# Mutating a minibinder against a Lactobacillaceae Nudix hydrolase domain

The target is a Nudix hydrolase domain-containing protein from Lactobacillaceae.

Target sequence: MGYLLQLRQFVGHRPLISTGAATLVYNSKNQLLLVYRTDTHLWGLPSGSKELNEALETTAIREVAEETGIRISAPTFKTLLSGPQMQFKYPNGDQIDAVIVVYQATATDQPLLPQAGETERVRYFSLNALPAPDQLTGFSAAILKAAALIEPSS

Starting minibinder: MILSRIIKAPGVTLEEAEEWYQELQEVLREYKEKHREFVSVVLYAYKDEDDGENYFELAFFFYRDVDREDAEEIADEMEEKLRRKLERLIRRR

The predicted pose of the binder on its target:
């Protein structure tokens, strides 16, 4: 059970400050890796909160591998997001106020392996055919806008 | 700390690997409850360029401050369980 989920046992759905990583993973065709989440039924970047004593680069590597089966190495810093746009409420009522470091990485050709119970589908998308903002999680829409991969506000 | 175990399983398909990964989630939940030092296990699939066969890597993630010998023992235990699950899965062909 991860650190934030352990805290939920004590604080319920109240907002928790979360520090995590989201990764822009590109294949050799410059297509972006997205996951279709079981809980939201929305597309998003592979992402998750750091565990205690974990460097954020390791968080990025681990979350990509867990959710998609894709190995990345040496993810590089892209940007950091925090503030009001990074406050989210999950369908189960859990609330977070997130600080997300966005990494980028290139994957080698590997089979995609969706994570049971967390990820329904995993897919590479052409950059000119990304899901519409209303098909993206709030986190991932904010991140993709900040990375100039989708249009700011529409 | 990340520990790796290479699994050579000639003839295992990617569909079987996906089923194996589903069963891995059960082992993962068990070991997260038993061992506070353990973070996760993930499965990578690769294609051998020489013979075209799939091979696999189990990557075990531990907190940085864990004793390496303890982490190796946990990884060995989990690898054995996961290998047995794979063997049962391919016997059902």
């Amino acid at each position: 059970m991860g650190y934030l989920l352990q805290l939920r046992q004590f604080v319920g759905h109240r907002p928790l400050i979360s520090t995590g990583a989201a990764t822009l993973v590109y294949n050799s065709k410059n297509q972006l890796l997205l996951v279709y989440r079981t809980d939201t039924h929305l597309w998003g970047l592979p992402s998750g909160s750091k565990e205690l004593n974990e460097a954020l680069e390791t968080t990025a590597i681990r979350e990509v591998a867990e959710e998609t089966g894709i190995r990345i190495s040496a993810p590089t810093f892209k940007t950091l997001l925090s503030g009001p746009q990074m406050q989210f409420k999950y369908p189960n009522g859990d609330q977070i106020d997130a600080v997300i470091v966005v990494y980028q990485a290139t994957a080698t050709d590997q089979p995609l392996l969706p994570q049971a119970g967390e990820t329904e589908r995993v897919r590479y998308f052409s950059l000119n055919a990304l899901p519409a903002p209303d098909q993206l999680t709030g986190f991932s829409a904010a991140i993709l806008k900040a990375a100039a991969l989708i249009e700011p506000s529409s | 700390m990340i520990l790796s175990r290479i699994i050579k399983a000639p003839g295992v398909t990617l569909e079987e690997a996906e089923e194996w990964y589903q069963e891995l989630q059960e082992v993962l939940r068990e070991y997260k409850e038993k061992h506070r030092e353990f973070v996760s296990v993930v499965l990578y699939a690769y294609k051998d360029e020489d013979d075209g066969e799939n091979y696999f890597e189990l990557a075990f993630f531990f907190y940085r401050d864990v004793d390496r010998e303890d982490a190796e023992e946990i990884a060995d235990e989990m690898e054995e369980k996961l290998r047995r699950k794979l063997e049962r899965l391919i016997r059902r062909r």

Every structure and every effect on binding described here comes from computation, not from an experiment.

## Candidate 1: I to M at position 90

With M installed at position 90, the design is predicted to be a far poorer binder than the starting sequence, which remains the current lead. I90 sits in the binder's second helix and has no lasting contact with the target, yet the mutant cannot be placed on the target with confidence. The contacts don't explain this.

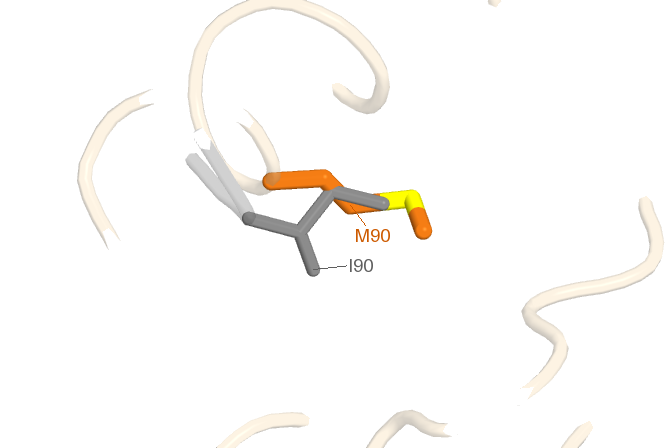
I to M at position 90, overlaid on the earlier pose, with the old side chain gray and the new one orange; target residues, blue in these close-ups, are too distant to appear. Here and below, any dashes link polar atoms that lie close in one sampled model; a bond that most other predictions lack is treated as absent in the text.

## Candidate 2: L to F at position 43

Predicted binding for the F43 variant shows a large loss relative to the current lead. In the binder's second strand, L43 rests against target L113, and with F there is no reliable model of the complex. Both side chains are hydrophobic, so the likely issue is shape: a flat, rigid ring may not fit where leucine does.

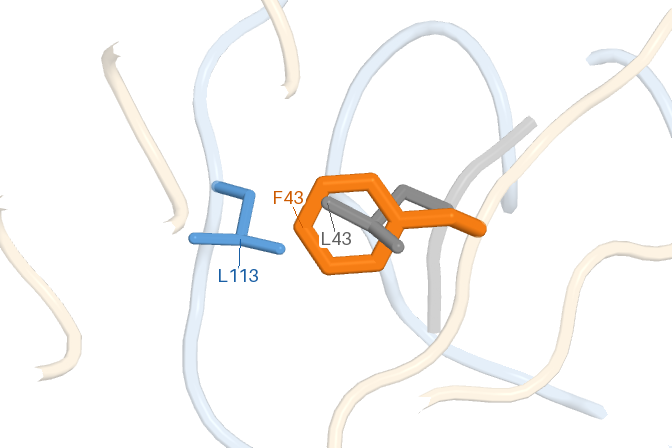
L to F at position 43, with target L113.

## Candidate 3: Y to K at position 21

Under this mutation, predicted affinity goes up sharply. Y21, in the binder's first helix, hydrogen bonds to the backbone of target E66 and lies against L113 and P114. K21 keeps all of that, adds a hydrogen bond to the target's L113 backbone and reaches Q115. Binder A45 also gains a backbone hydrogen bond to target Q110.

Lysine plausibly suits this spot because its flexible carbon chain can lie along the target's loop while its amine donates to several carbonyls at once, bridging that loop and the nearby helix. This becomes the current lead.

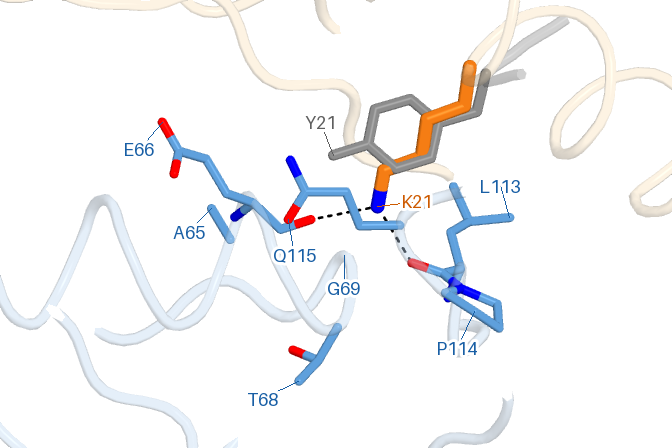
Y to K at position 21, with target residues including E66, L113, P114 and Q115.

## Candidate 4: K to W at position 32 and Y to I at position 63

Relative to the current lead, this pair makes the predicted interaction much weaker. Binder K32, in the first helix, touches target M1, while binder Y63, in a loop, covers target L52 and N53. The double mutant has no dependable pose. Added bulk at 32 or shorter reach at 63 could be responsible, but the effects can't be separated.

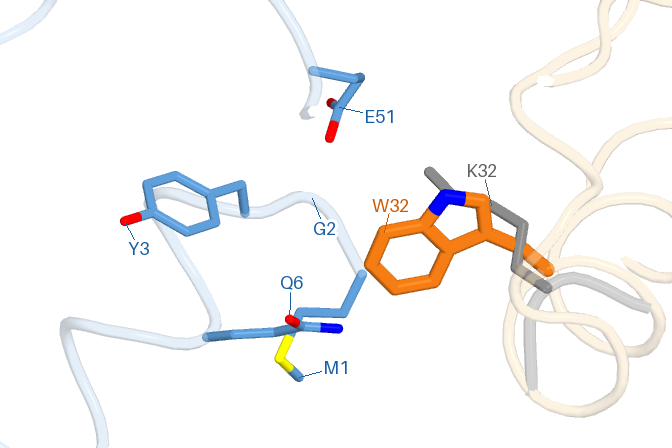
K to W at position 32, overlaid on the earlier pose, near target M1, Y3, Q6 and E51.

## Candidate 5: A to V at position 45

Here is the prediction for V45: binding is far down. A45, on the binder's second strand, sits against target P111 and hydrogen bonds through its backbone to Q110. With valine, the binder's placement becomes uncertain. Valine generally suits strands and can make the same backbone bond, so these contacts offer no clear cause.

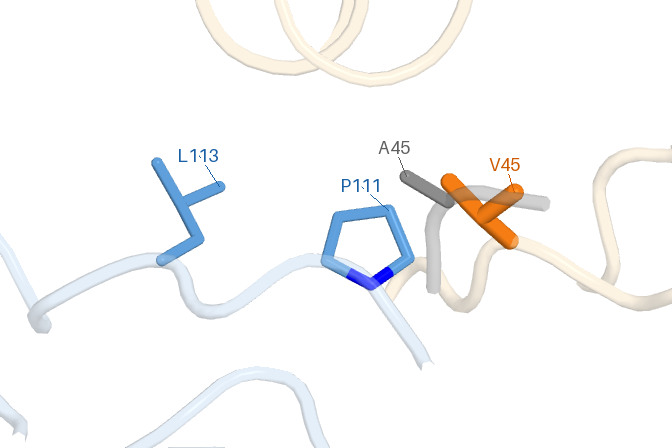
A to V at position 45, with target P111 and L113.

## Candidate 6: D to N at position 65

The N65 mutation badly compromises predicted affinity. Binder D65 is a loop residue with no consistent target contact, and the swap removes a charge while barely changing shape. Even so, no convincing complex emerges, and the contacts don't say why.

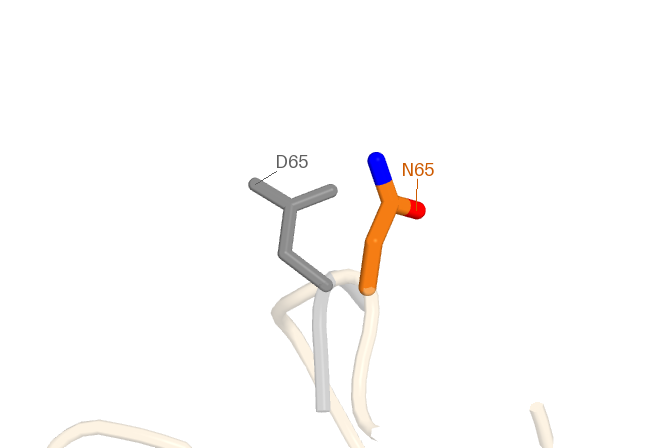
D to N at position 65, overlaid on the earlier pose, with no target residue near enough to draw.

## Candidate 7: K to F at position 21

With F installed at position 21, the design is expected to be a far inferior binder. Binder K21 hydrogen bonds to the target backbone at E66 and L113, whereas the mutant has no trustworthy pose. Phenylalanine lacks even tyrosine's hydroxyl, so it probably leaves those backbone groups without a donor. The lysine stays.

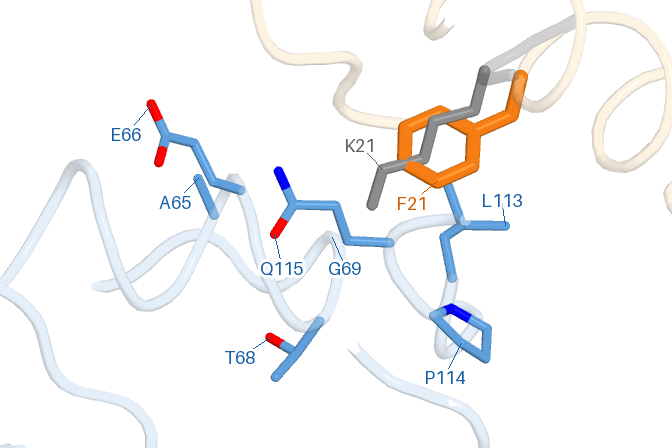
K to F at position 21, with target residues including E66, L113, P114 and Q115.

## Candidate 8: S to R at position 40 and A to L at position 45

For this double variant, computed binding shows a heavy loss against the current lead. On the binder's second strand, S40 tucks against target R62 and hydrogen bonds to E66, while A45 meets target Q110 and P111. The mutant finds no well-defined position on the target. Both replacements are much larger, and R40 would bring positive charge beside target R62, so either could contribute.

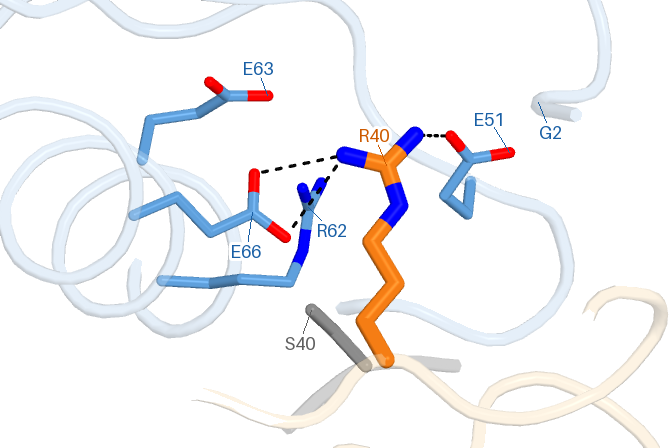
S to R at position 40, with target residues including E51, R62, E63 and E66.

## Candidate 9: Q to A at position 22 and A to P at position 45

Under these mutations, predicted affinity goes down steeply, and the complex can't be modelled with confidence. Binder Q22, in the first helix, leans on target A116, which alanine may be too short to reach. Proline at binder position 45 has no backbone NH and tends to disrupt strands, right where the binder bonds to target Q110. That makes proline a reasonable suspect, though it isn't tested alone.

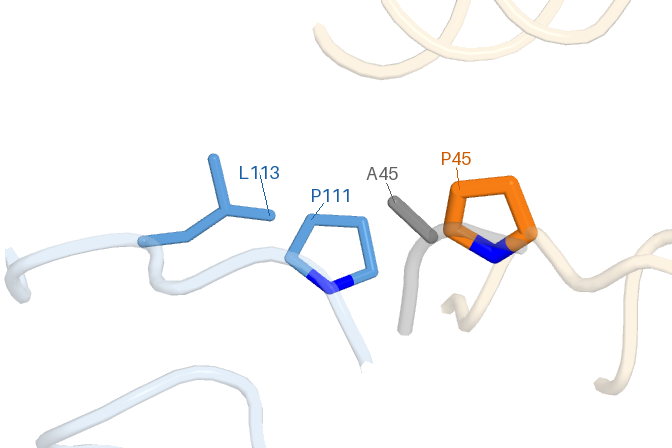
A to P at position 45, with target P111 and L113.

## Candidate 10: L to M at position 43

Relative to the current lead, M43 makes the modelled interaction weaker. Methionine still touches target L113, as leucine does, but binder K21 loses its packing against target P114 and Q115. The cost is smaller than with phenylalanine. Together, the two results suggest that leucine's particular shape helps seat this target loop against the binder.

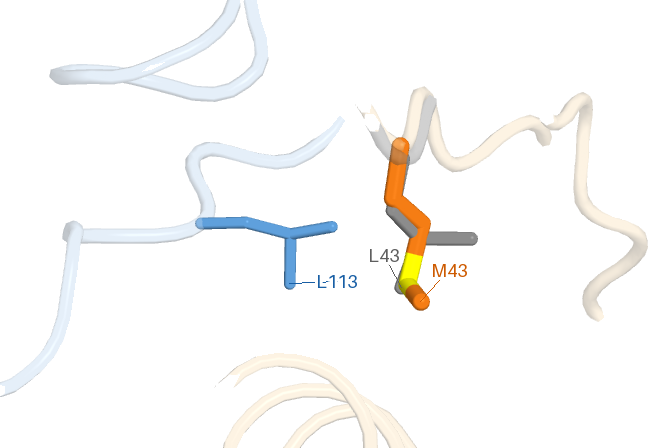
L to M at position 43, with target L113.

## Candidate 11: Y to N at position 44 and Y to S at position 46

The computed call for this pair is that binding is far down. Both tyrosines belong to the binder's second strand: Y44 spreads across target A65, G69, I70 and R71, and Y46 hydrogen bonds to R71. With small polar replacements, no credible pose remains. Losing the broad surface of Y44 is a plausible cause, but the pair doesn't isolate it.

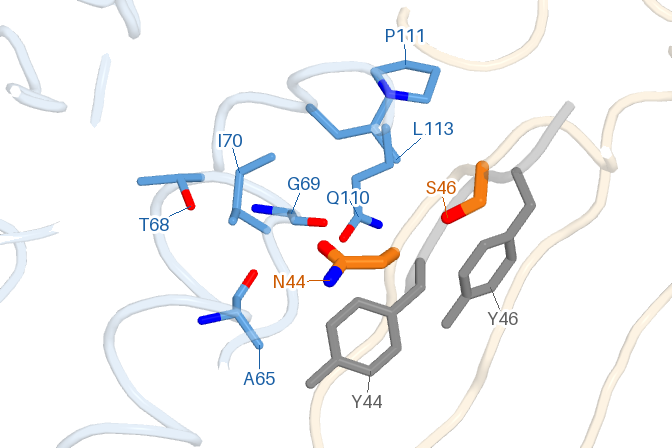
Y to N at position 44 and Y to S at position 46, overlaid on the earlier pose, near target A65, G69, I70, Q110 and P111.

## Candidate 12: L to R at position 28

The R28 mutation boosts predicted affinity. L28, in the binder's first helix, makes no regular contact with the target, while the longer arginine reaches target E66 and lies against it. Binder Q25 also picks up a hydrogen bond to the backbone of target A116. A positive side chain beside a glutamate is probably helpful, although the modelled contact is packing and not a salt bridge. The current lead now carries K21 and R28.

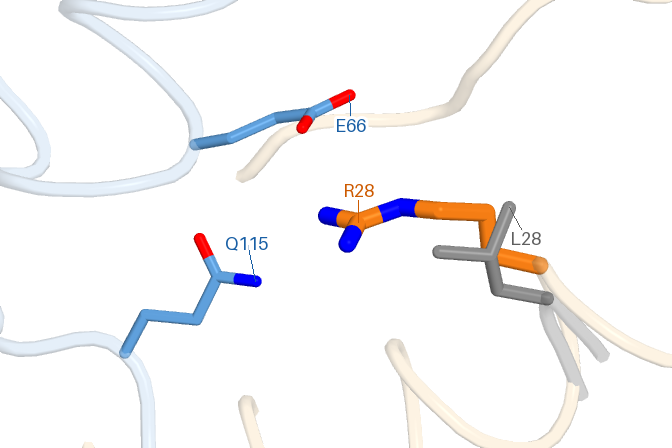
L to R at position 28, with target E66 and Q115.

## Candidate 13: K to Y at position 21 and K to N at position 32

With both installed, the design is predicted to be a much worse binder. Binder Y21 keeps the hydrogen bond to the target's E66 backbone and touches L113, but gives up lysine's bond to the L113 backbone and its contacts with P114 and Q115. Binder K32 only grazes target M1 and E51, and N32 has no persistent contact. Elsewhere, binder E18 leaves target P114, and binder Y63 gains target E51.

Candidate 3 already favors K over Y on its own, so position 21 likely explains much of this loss.

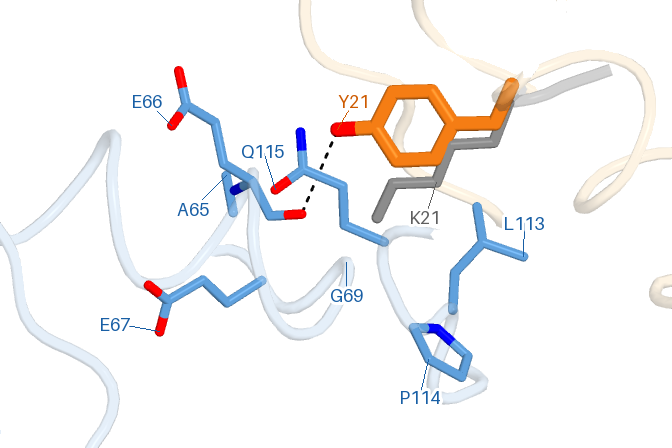
K to Y at position 21, with target residues including E66, L113, P114 and Q115.

## Candidate 14: L to H at position 14

Modelled binding for the H14 variant comes out as a loss relative to the current lead. L14, in the binder's first helix, sits against target P111. Histidine trades that for a hydrogen bond to the backbone of target L112. The binder also loses its E18 contact with target P114, its Y44 contact with target G69 and its A45 bond to target Q110. The new polar contact apparently doesn't make up for the looser fit.

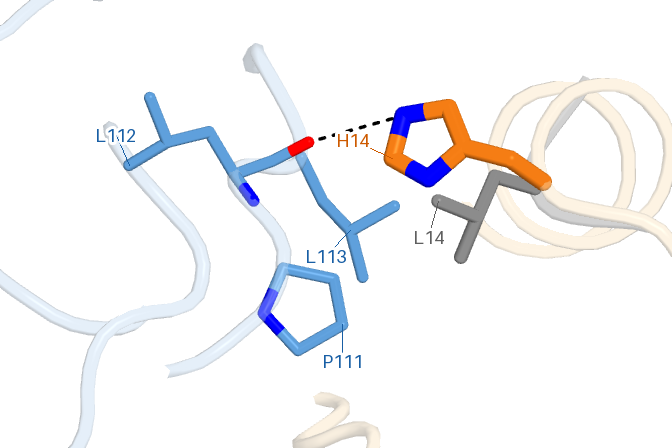
L to H at position 14, with target P111, L112 and L113.

## Candidate 15: E to L at position 18 and Y to R at position 63

Under this pair, expected affinity goes up. In the binder's first helix, E18 touches target P114, whereas L18 settles against L113, a natural hydrophobic partner. In the binder's loop, R63 keeps tyrosine's contact with target L52 but not N53. Binder R28 also gains a hydrogen bond to target Q115. Neither mutation can take the credit alone, and both are carried into the current lead.

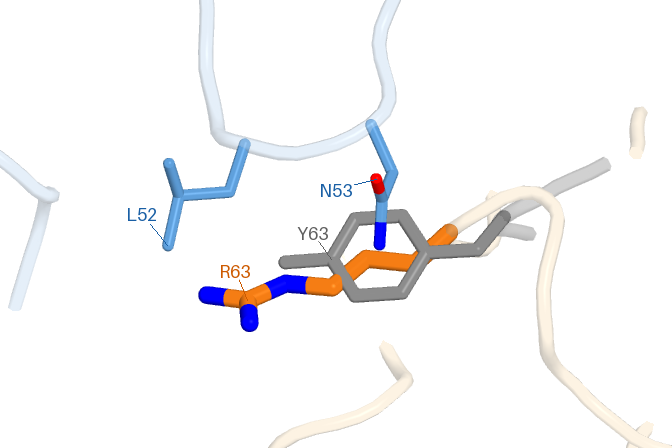
Y to R at position 63, with target L52 and N53.

## Candidate 16: Y to L at position 46

Relative to the current lead, L46 makes the predicted interaction neither appreciably stronger nor weaker. The binder gives up the Y46 hydrogen bond to target R71 and rests against Q110 instead, while binder L14 loses touch with target P111. The tyrosine's bond therefore looks replaceable, which points tentatively to Y44 as the larger loss in candidate 11. The current lead keeps Y46.

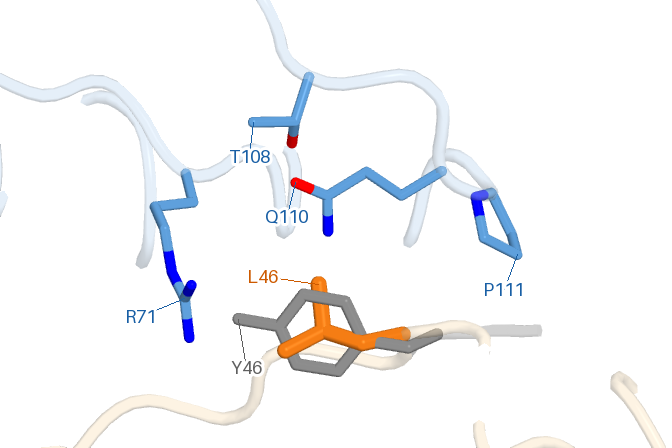
Y to L at position 46, with target R71, T108, Q110 and P111.

## Candidate 17: A to V at position 45 and D to N at position 65

Here is the prediction for the two together: binding is about flat. Binder V45 preserves alanine's backbone bond to target Q110 and its contact with P111. Binder N65, like D65, just brushes target N53, and binder K21 gains packing against target L113. The current lead is unchanged.

Each mutation alone fares very badly on an earlier lead, so valine evidently can fit at 45. The added R28, L18 and R63 may make the design more tolerant, or the two mutations may offset each other; the contacts don't settle it.

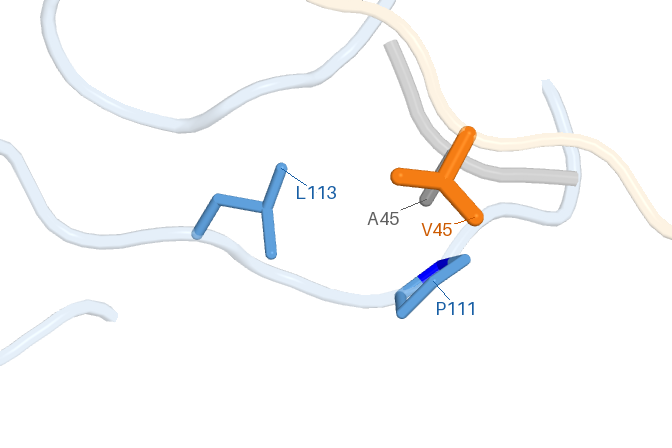
A to V at position 45, with target P111 and L113.

## Candidate 18: S to K at position 40 and L to V at position 43

These mutations severely compromise predicted affinity, leaving the binder without a reliable placement. Lysine puts a long, positive side chain where binder S40 fits against target R62 and bonds to E66. Valine shortens the side chain that meets target L113. Either could hurt, and the result echoes the earlier candidates at both positions.

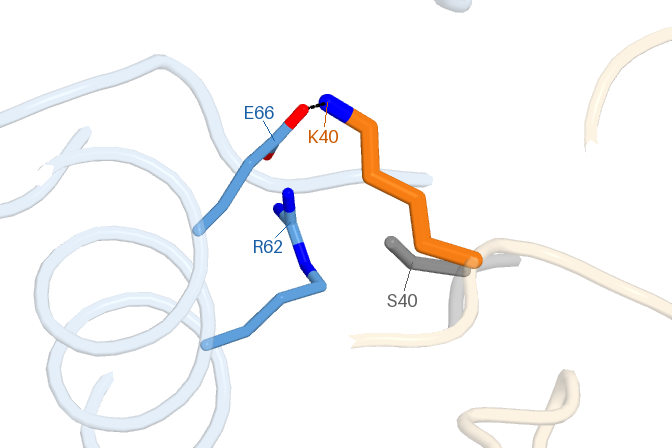
S to K at position 40, with target R62 and E66.

## The final design

The best design overall is candidate 15, which carries E to L at position 18, Y to K at position 21, L to R at position 28 and Y to R at position 63. It is predicted to bind far better than the starting sequence, with a confidently modelled interface.

Final sequence: MILSRIIKAPGVTLEEALEWKQELQEVRREYKEKHREFVSVVLYAYKDEDDGENYFELAFFFRRDVDREDAEEIADEMEEKLRRKLERLIRRR

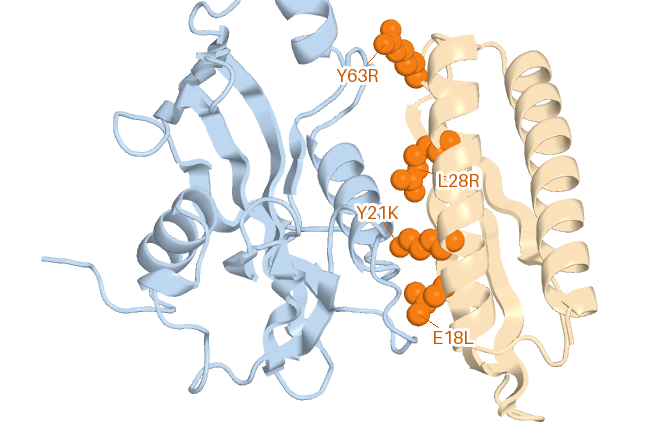
The whole final complex, with the target pale blue, the binder pale orange and the side chains that differ from the start as orange spheres.

## What this target wants from a binder

The predictions favor a binder that grips both the target's helix around R62 to E66 and its loop from Q110 to A116. On the binder's first helix, the clearest preference is K21, a flexible donor that bridges the target backbone at E66 and L113; Y and F do far worse. R28 adds reach to target E66 and Q115, and binder Q22 and Q25 meet target A116. Hydrophobic L14 and L18 cover target P111 and L113, although L18 is supported only together with R63.

On the binder's second strand, the predictions favor L43 against target L113, a small polar S40 beside target R62 and E66, and the broad ring of Y44 over target A65 and G69 to R71. The evidence at 40 and 44 comes from paired mutations. Position 45 appears to need a backbone that can bond to target Q110, with A the safer choice and V dependent on context, while 46 accepts Y or L. Binder V39, V42 and F61 add hydrophobic cover on the target helix and binder E57 forms a salt bridge with target R71, though none of these is varied.

The predictions argue against aromatics at 21, replacing leucine at 43 and histidine at 14. Less firmly, they also disfavor long positive side chains at 40, a small residue at 44, and L or P at 45.